Client: Which surface of the target does this antibody cover?

Consultant: A patch made mostly of strands on an actinomycete hydroxyisourate hydrolase, mixing arginines and acidic residues with nonpolar side chains. All structures and outcomes here are computed, with no experimental check.

Client: Here is the target: MVLSVEVVDCSFGMAAADVGVVLTRQVGLRWRELASGRTGTDGRLAIWTEPTIDAGIYQLAVDLDGYYSILGAVPLHPRAVVEFRVADPDADLHLPLMVTSNSYLSYRGCG

And the starting Fv: VH: EVQLVESGGGLVQPGGSLRLSCAASGFNIRDNHIHWVRQAPGKGLEWVAKINLLLSTTYYADSVKGRFTISADTSKNTAYLQMNSLRAEDTAVYYCSREFLTDRGDAFDYWGQGTLVTVSS VL: DIQMTQSPSSLSASVGDRVTITCRASQDIGDYLAWYQQKPGKAPKLLIYSADTLESGVPSRFSGSRSGTDFTLTISSLQPEDFATYYCQQSSDNNGYTFGQGTKVEIK

Here is the predicted structure of the unmutated complex.
Amino acid sequence: MVLSVEVVDCSFGMAAADVGVVLTRQVGLRWRELASGRTGTDGRLAIWTEPTIDAGIYQLAVDLDGYYSILGAVPLHPRAVVEFRVADPDADLHLPLMVTSNSYLSYRGCG
Amino acid sequence: EVQLVESGGGLVQPGGSLRLSCAASGFNIRDNHIHWVRQAPGKGLEWVAKINLLLSTTYYADSVKGRFTISADTSKNTAYLQMNSLRAEDTAVYYCSREFLTDRGDAFDYWGQGTLVTVSS
Amino acid sequence: DIQMTQSPSSLSASVGDRVTITCRASQDIGDYLAWYQQKPGKAPKLLIYSADTLESGVPSRFSGSRSGTDFTLTISSLQPEDFATYYCQQSSDNNGYTFGQGTKVEIK
Repeated sequence: MVLSVEVVDCSFGMAAADVGVVLTRQVGLRWRELASGRTGTDGRLAIWTEPTIDAGIYQLAVDLDGYYSILGAVPLHPRAVVEFRVADPDADLHLPLMVTSNSYLSYRGCG
Repeated sequence: EVQLVESGGGLVQPGGSLRLSCAASGFNIRDNHIHWVRQAPGKGLEWVAKINLLLSTTYYADSVKGRFTISADTSKNTAYLQMNSLRAEDTAVYYCSREFLTDRGDAFDYWGQGTLVTVSS
Repeated sequence: DIQMTQSPSSLSASVGDRVTITCRASQDIGDYLAWYQQKPGKAPKLLIYSADTLESGVPSRFSGSRSGTDFTLTISSLQPEDFATYYCQQSSDNNGYTFGQGTKVEIK
């Protein structure tokens, strides 16, 4: 499976570069960090590129405080946290995140 | 090459304070997780604290929560451990380490040489 | 809180011996276990991560295995440089980490 994320700053209509991203998986009553990275200049990150990932419940955490502090702003959400299900570990999954200083929107991308 | 160098250890009285430094080279701490692990003389290893610089989040062992603060200065590629209200049981060699993450667990792949903290009257 | 019970606490062995060290977790930790070697006055060195995966540069005489909550480090043929203290460490909860108490391997 390839799991990818894209962060778009909708206030300026541009890719959100150098944004910290962490992937966790639910294990029992705990959350286990699996992977992390930063978005490139295109606002994209391939966060999981191994052949398989287990089916389960996952969270994607995206550092909005870090991103907006460089722009001189204090965002309403210090992090965007998106909980999502992986049902088919062989299928690719793309998760766009549209952000402003006061909001974020997550959905499943086409692919 | 990856290196971690601790400094700032010494002798301190109970109730006192010290700040430890962990200077990193060969990688950027801003993209990593940095830990402090301590070892009392003749004893085993004890995890103390973690900083996740990708999310700017920190975590502490219960034994040090409220007394110790982990931080970093990415411009100096250096992590810190501020230790306040020190107790005799905090006497240990303090190591900093880098976290190596996998899909099936994490481990500490690089360690510094350690710095000794002695808390004694 | 996850407890790691390591056994034996010490052992004596000769060069060429097969050495086995065990760690038992107080609850299911999956494969989230690492093994470290520590020599006196030195920092720990990573040997094995993910229960059974050998770290780069570690000799193939070291191996790890898992059976449920029981984990084993094996040295197939002990060498003079292997006399050290060995620790296991769980990482199933990445907001808290627990080490075993250590196993000292000494010259017989």

Consultant: Numbering is sequential along each chain. Antibody residues carry the label heavy or light; the others belong to the target.

Client: The first mutant is heavy L54F/L55Y. Heavy Leu54 rests on Gly37 and Arg38, and heavy Leu55 on Val22, Ala61, Asp63 and Arg79. Does it bind more tightly than the starting baseline?

Consultant: No, predicted binding is far weaker, with no reliable placement on the target. Two rings may be too bulky for this stretch of CDR-H2.

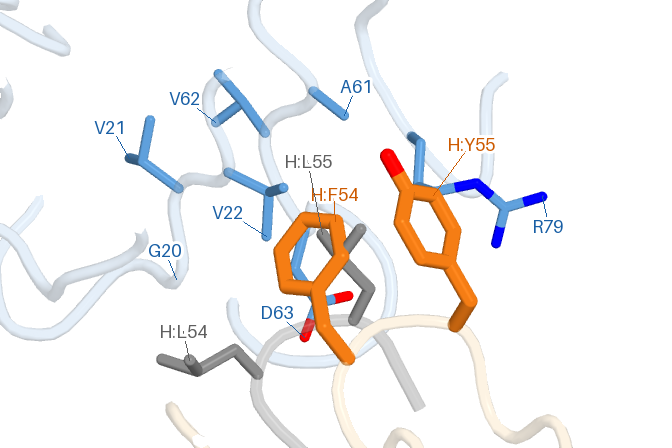
Heavy L54F/L55Y near Val22, Ala61 and Arg79, with old side chains gray, new ones orange and target residues blue. In every panel, a dashed line is a polar contact in that particular model; the text follows the consensus of the predictions, so the two can differ.

Client: Heavy Thr57 grazes Arg79, and heavy Thr102 grazes Arg32 and Leu34. Does heavy T57S/T102N compromise recognition?

Consultant: Yes, predicted recognition suffers. Heavy Asn102 gains a backbone hydrogen bond with Arg32, but heavy Ser57 has no lasting contact and heavy Asp103 leaves Trp48. That lost packing may outweigh the gain.

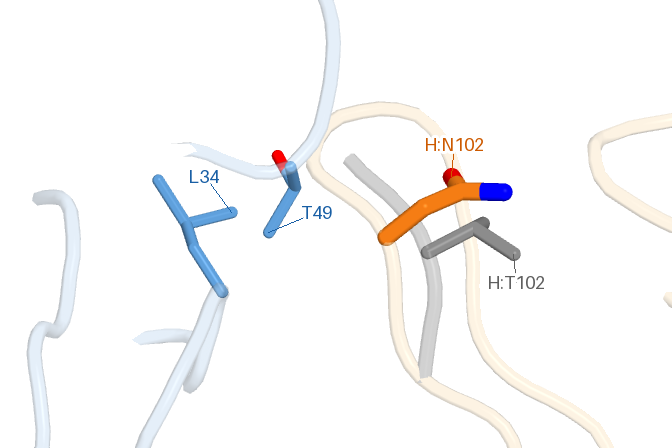
Heavy T102N beside Leu34 and Thr49.

Client: Heavy T57Q/G105T replaces the same threonine and a glycine that brushes Arg32. True or false: binding changes very little.

Consultant: False; modelled binding deteriorates. Heavy Gln57 leans on Arg79, but heavy Thr105 makes no stable contact, and the packing on Gly37 and Trp48 goes. CDR-H3 may need the glycine's flexibility.

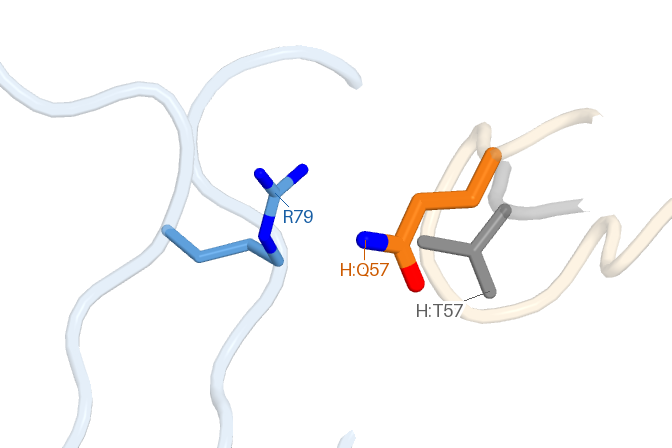
Heavy T57Q beside Arg79.

Client: Heavy Arg30 forms a salt bridge with Asp18, plus packing and a backbone hydrogen bond with the like-charged Arg38. Heavy His33 hydrogen-bonds to Glu33. Is heavy R30N/H33R tolerated without loss of affinity?

Consultant: No, predicted affinity drops. Heavy Arg33 pairs with Glu33 and bonds to Ser36, while heavy Asn30 bonds to Arg38. The Asp18 bridge is gone, a plausible cost.

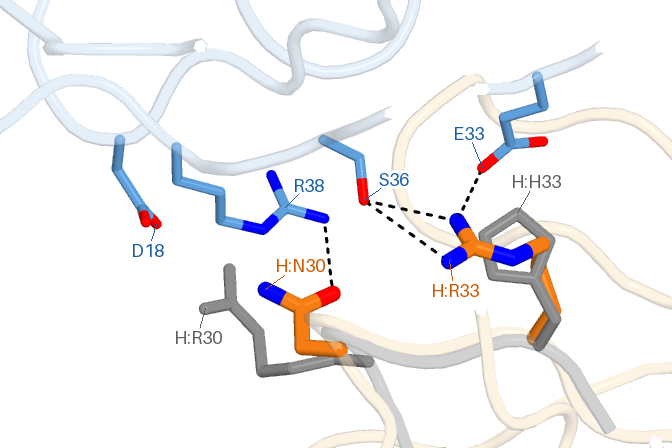
Heavy R30N/H33R with Asp18, Glu33, Ser36 and Arg38.

Client: Heavy R30H/K50N changes that arginine again, along with a lysine just reaching Glu33. Is binding tighter?

Consultant: No, it is predicted to be far weaker, and the docking becomes uncertain. Removing two positive charges near Asp18 and Glu33 could explain it.

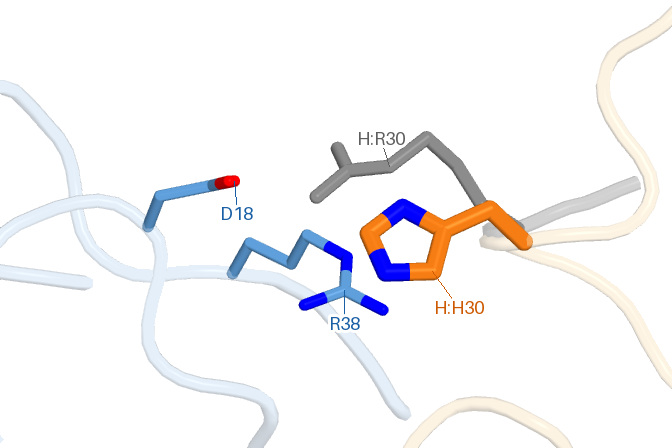
Heavy R30H near Asp18 and Arg38.

Client: Heavy Arg104 skims Arg32, and light Asn94 lies against Glu33. Does heavy R104K/light N94G hurt recognition?

Consultant: No, predicted recognition is about the same, and the baseline stays. Heavy Lys104 still skims Arg32, while light Gly94 lets go of the target, so the asparagine's contact seems dispensable.

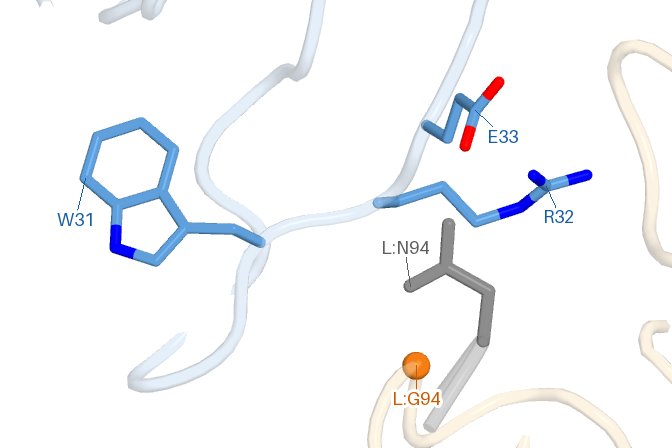
Light N94G beside Trp31, Arg32 and Glu33.

Client: Heavy L54K/L55F replaces the leucines over Gly37 and Val22. True or false: this makes little difference.

Consultant: False; computed binding deteriorates sharply, leaving no trustworthy pose. Lysine might repel Arg38, or a ring at heavy 55 might again crowd the surface.

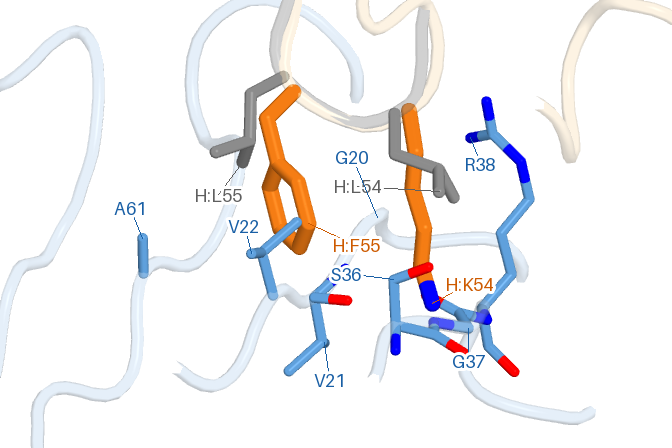
Heavy L54K/L55F overlaid on the baseline pose, near Val22, Gly37, Arg38 and Ala61.

Client: Heavy Asp103 sits on Trp48, and light Asn94 on Glu33. Is heavy D103S/light N94D tolerated?

Consultant: Yes, predicted affinity even improves, making this the baseline. Heavy Ser103 keeps the Trp48 contact, and a neutral side chain may suit that ring better. Light Asp94 lands near the like-charged Glu33, so the contacts don't readily explain the gain.

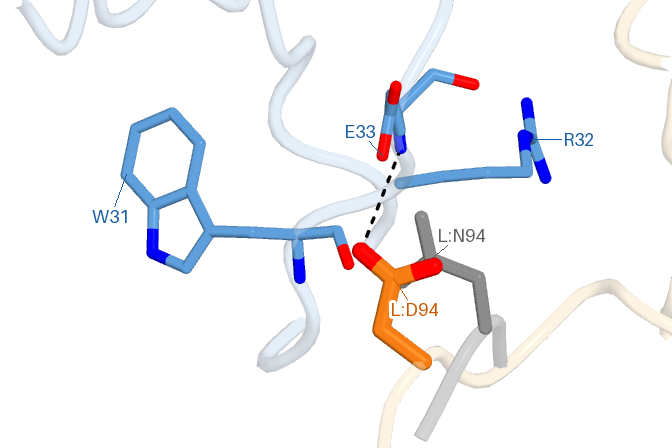
Light N94D beside Trp31, Arg32 and Glu33.

Client: Heavy Leu54 now covers Gly20, Gly37 and Arg38, and light Ser91 only brushes Arg32. Does heavy L54E/light S91R bind more tightly?

Consultant: No, less tightly in the prediction. Heavy Glu54 keeps Gly20 and bonds to Ser36, but leaves Gly37 and Arg38. Light Arg91 makes a backbone hydrogen bond with Arg32. The lost nonpolar cover, or extra positive charge near Arg32, may be responsible.

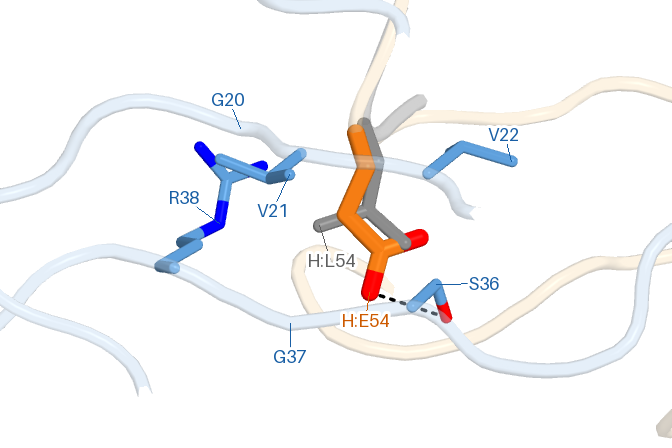
Heavy L54E among Gly20, Ser36, Gly37 and Arg38.

Client: Heavy L55D/light S91F changes that serine and the leucine on Val22, Ala61 and Asp63. Is recognition compromised?

Consultant: No, modelled recognition holds about level, and neither swap is kept. Heavy Asp55 retains only Val22, and light Phe91 hardly reaches Arg32. Heavy 55 apparently accepts a smaller residue, even a charged one.

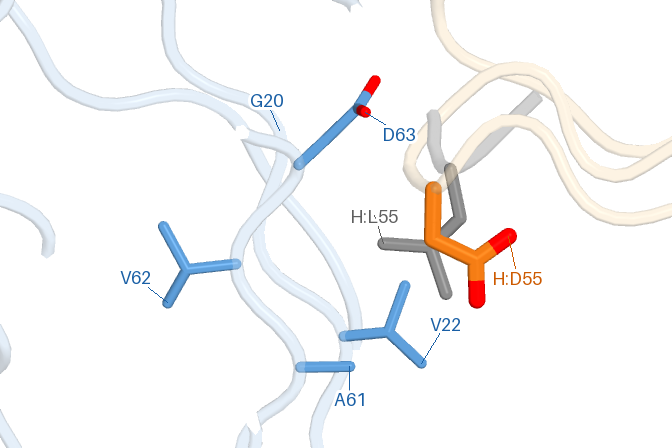
Heavy L55D near Val22, Ala61 and Asp63.

Client: Heavy His33 bonds to and rests on Glu33, while heavy Asp106 currently has no lasting contact. True or false: heavy H33F/D106N changes binding very little.

Consultant: False; predicted binding improves greatly, and both swaps join the baseline. Heavy Phe33 spans Val22 and Glu33, and heavy Asn106 meets Arg32. Salt bridges form from heavy Lys50 to Glu33 and heavy Glu99 to Arg32, though the lysine also nears Arg32. Better nonpolar cover and charge pairing probably help, but neither swap can be credited alone.

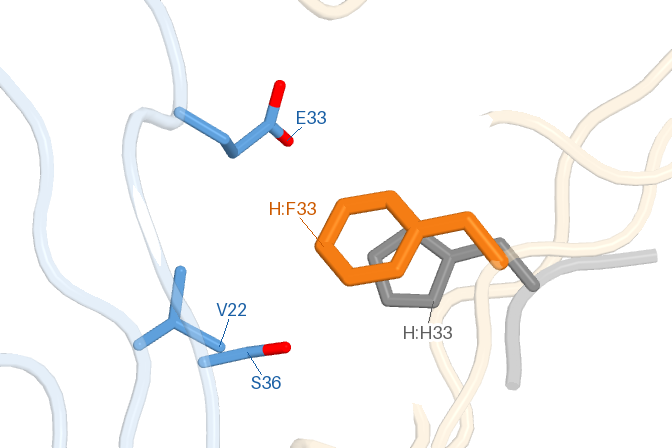
Heavy H33F with Val22, Glu33 and Ser36.

Client: Heavy Ser103 sits on Trp48, and light Tyr97 grazes Arg32 and Glu33. Is affinity preserved with heavy S103G/light Y97K?

Consultant: No, predicted affinity falls. Heavy Gly103 only skims Leu34 and Trp48, and light Lys97 has no stable contact. Light Asp93 gains a bridge to Arg30, but heavy Glu99 loses its bridge to Arg32. That loss and the thinner packing are likely costs.

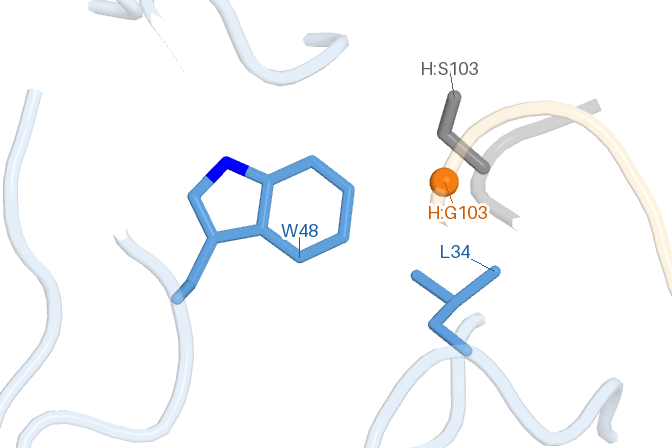
Heavy S103G near Leu34 and Trp48.

Client: Heavy Leu101 lies along Glu33, Leu34 and Ala35. Light Tyr32 bonds to Arg25 and covers Val27 and Arg32. Does heavy L101D/light Y32R bind more tightly?

Consultant: No, far less tightly by prediction, with no dependable arrangement. Each swap would put a charge near its like, so repulsion is a reasonable guess.

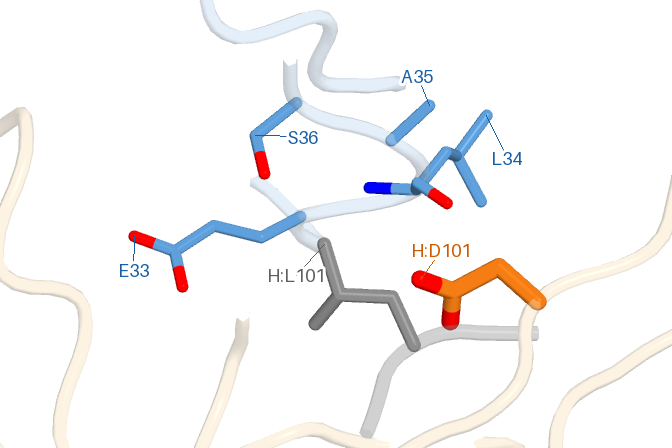
Heavy L101D beside Glu33, Leu34, Ala35 and Ser36.

Client: Heavy K50F/light Y32W replaces that tyrosine and the lysine bridging to Glu33. Does recognition suffer?

Consultant: Yes, severely in the prediction, and the complex cannot be placed with confidence. Phenylalanine cannot form the salt bridge, and tryptophan may not fit the tyrosine's space.

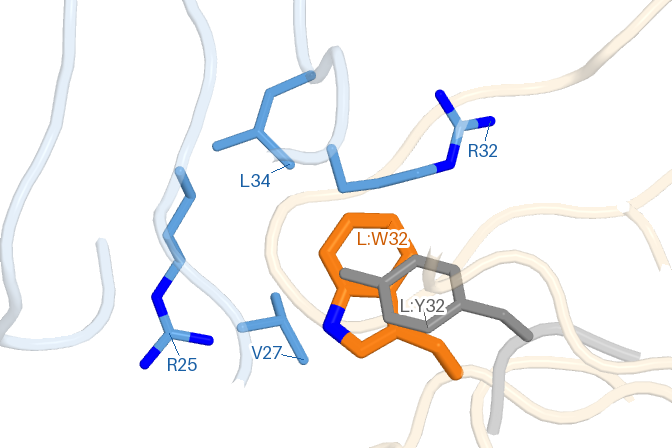
Light Y32W among Arg25, Val27, Arg32 and Leu34.

Client: Light Gly30 makes no regular contact, and light Ser92 brushes Arg30, Trp31 and Arg32. True or false: light G30Y/S92L changes little.

Consultant: False; predicted binding improves, and both swaps are kept. Light Tyr30 covers Val27 and Gly28. Light Leu92 rests on Val27 and Arg30, with a backbone hydrogen bond to Arg32. Light Asp93 and light Asp94 form salt bridges with Arg30 and Arg32 respectively. The added packing and charge pairs seem to outweigh some lost hydrogen bonds to those arginines.

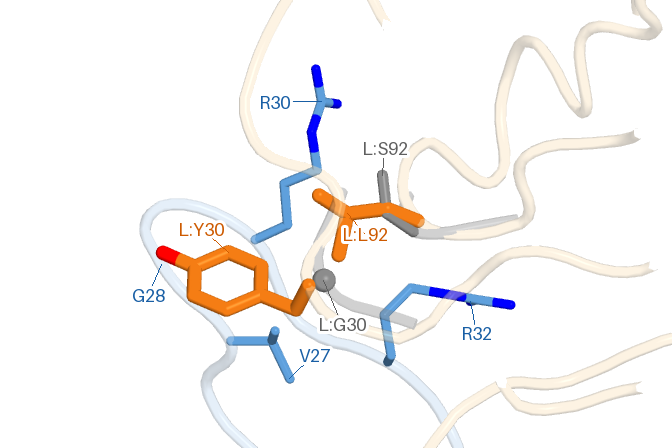
Light G30Y/S92L with Val27, Gly28, Arg30 and Arg32.

Client: Which design comes out best?

Consultant: The one carrying heavy H33F/D103S/D106N and light G30Y/S92L/N94D. It has a confidently modelled interface and is predicted to bind far better than the start: VH: EVQLVESGGGLVQPGGSLRLSCAASGFNIRDNFIHWVRQAPGKGLEWVAKINLLLSTTYYADSVKGRFTISADTSKNTAYLQMNSLRAEDTAVYYCSREFLTSRGNAFDYWGQGTLVTVSS VL: DIQMTQSPSSLSASVGDRVTITCRASQDIYDYLAWYQQKPGKAPKLLIYSADTLESGVPSRFSGSRSGTDFTLTISSLQPEDFATYYCQQSLDDNGYTFGQGTKVEIK

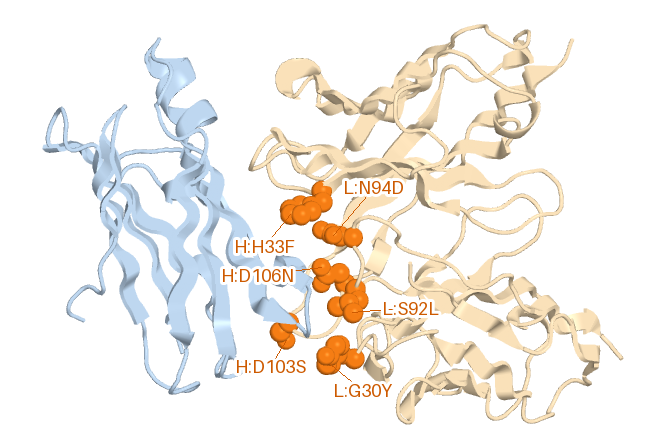
The final complex, with the target pale blue, the antibody pale orange and changed side chains as orange spheres.

Client: What does this target want from a binder?

Consultant: The swaps all come in pairs, so individual preferences are inferences. The predictions favor matched charges: heavy Arg30 for Asp18, heavy Asp31 for Arg38, heavy Lys50 for Glu33, light Asp93 for Arg30, and heavy Glu99 with light Asp94 for Arg32.

Around those, they favor nonpolar cover: heavy Phe33 and heavy Leu54 over Val22, heavy Leu101 along Glu33 to Ala35, and light Tyr30, light Leu92 and light Tyr32 around Val27. Small neutral side chains seem to suit heavy 103, on Trp48, and heavy 106, by the Glu33 backbone.

They argue against rings at heavy 55, charges at heavy 54 or heavy 101, removing the positive charge at heavy 30 or heavy 50, and replacing light Tyr32 with arginine or tryptophan.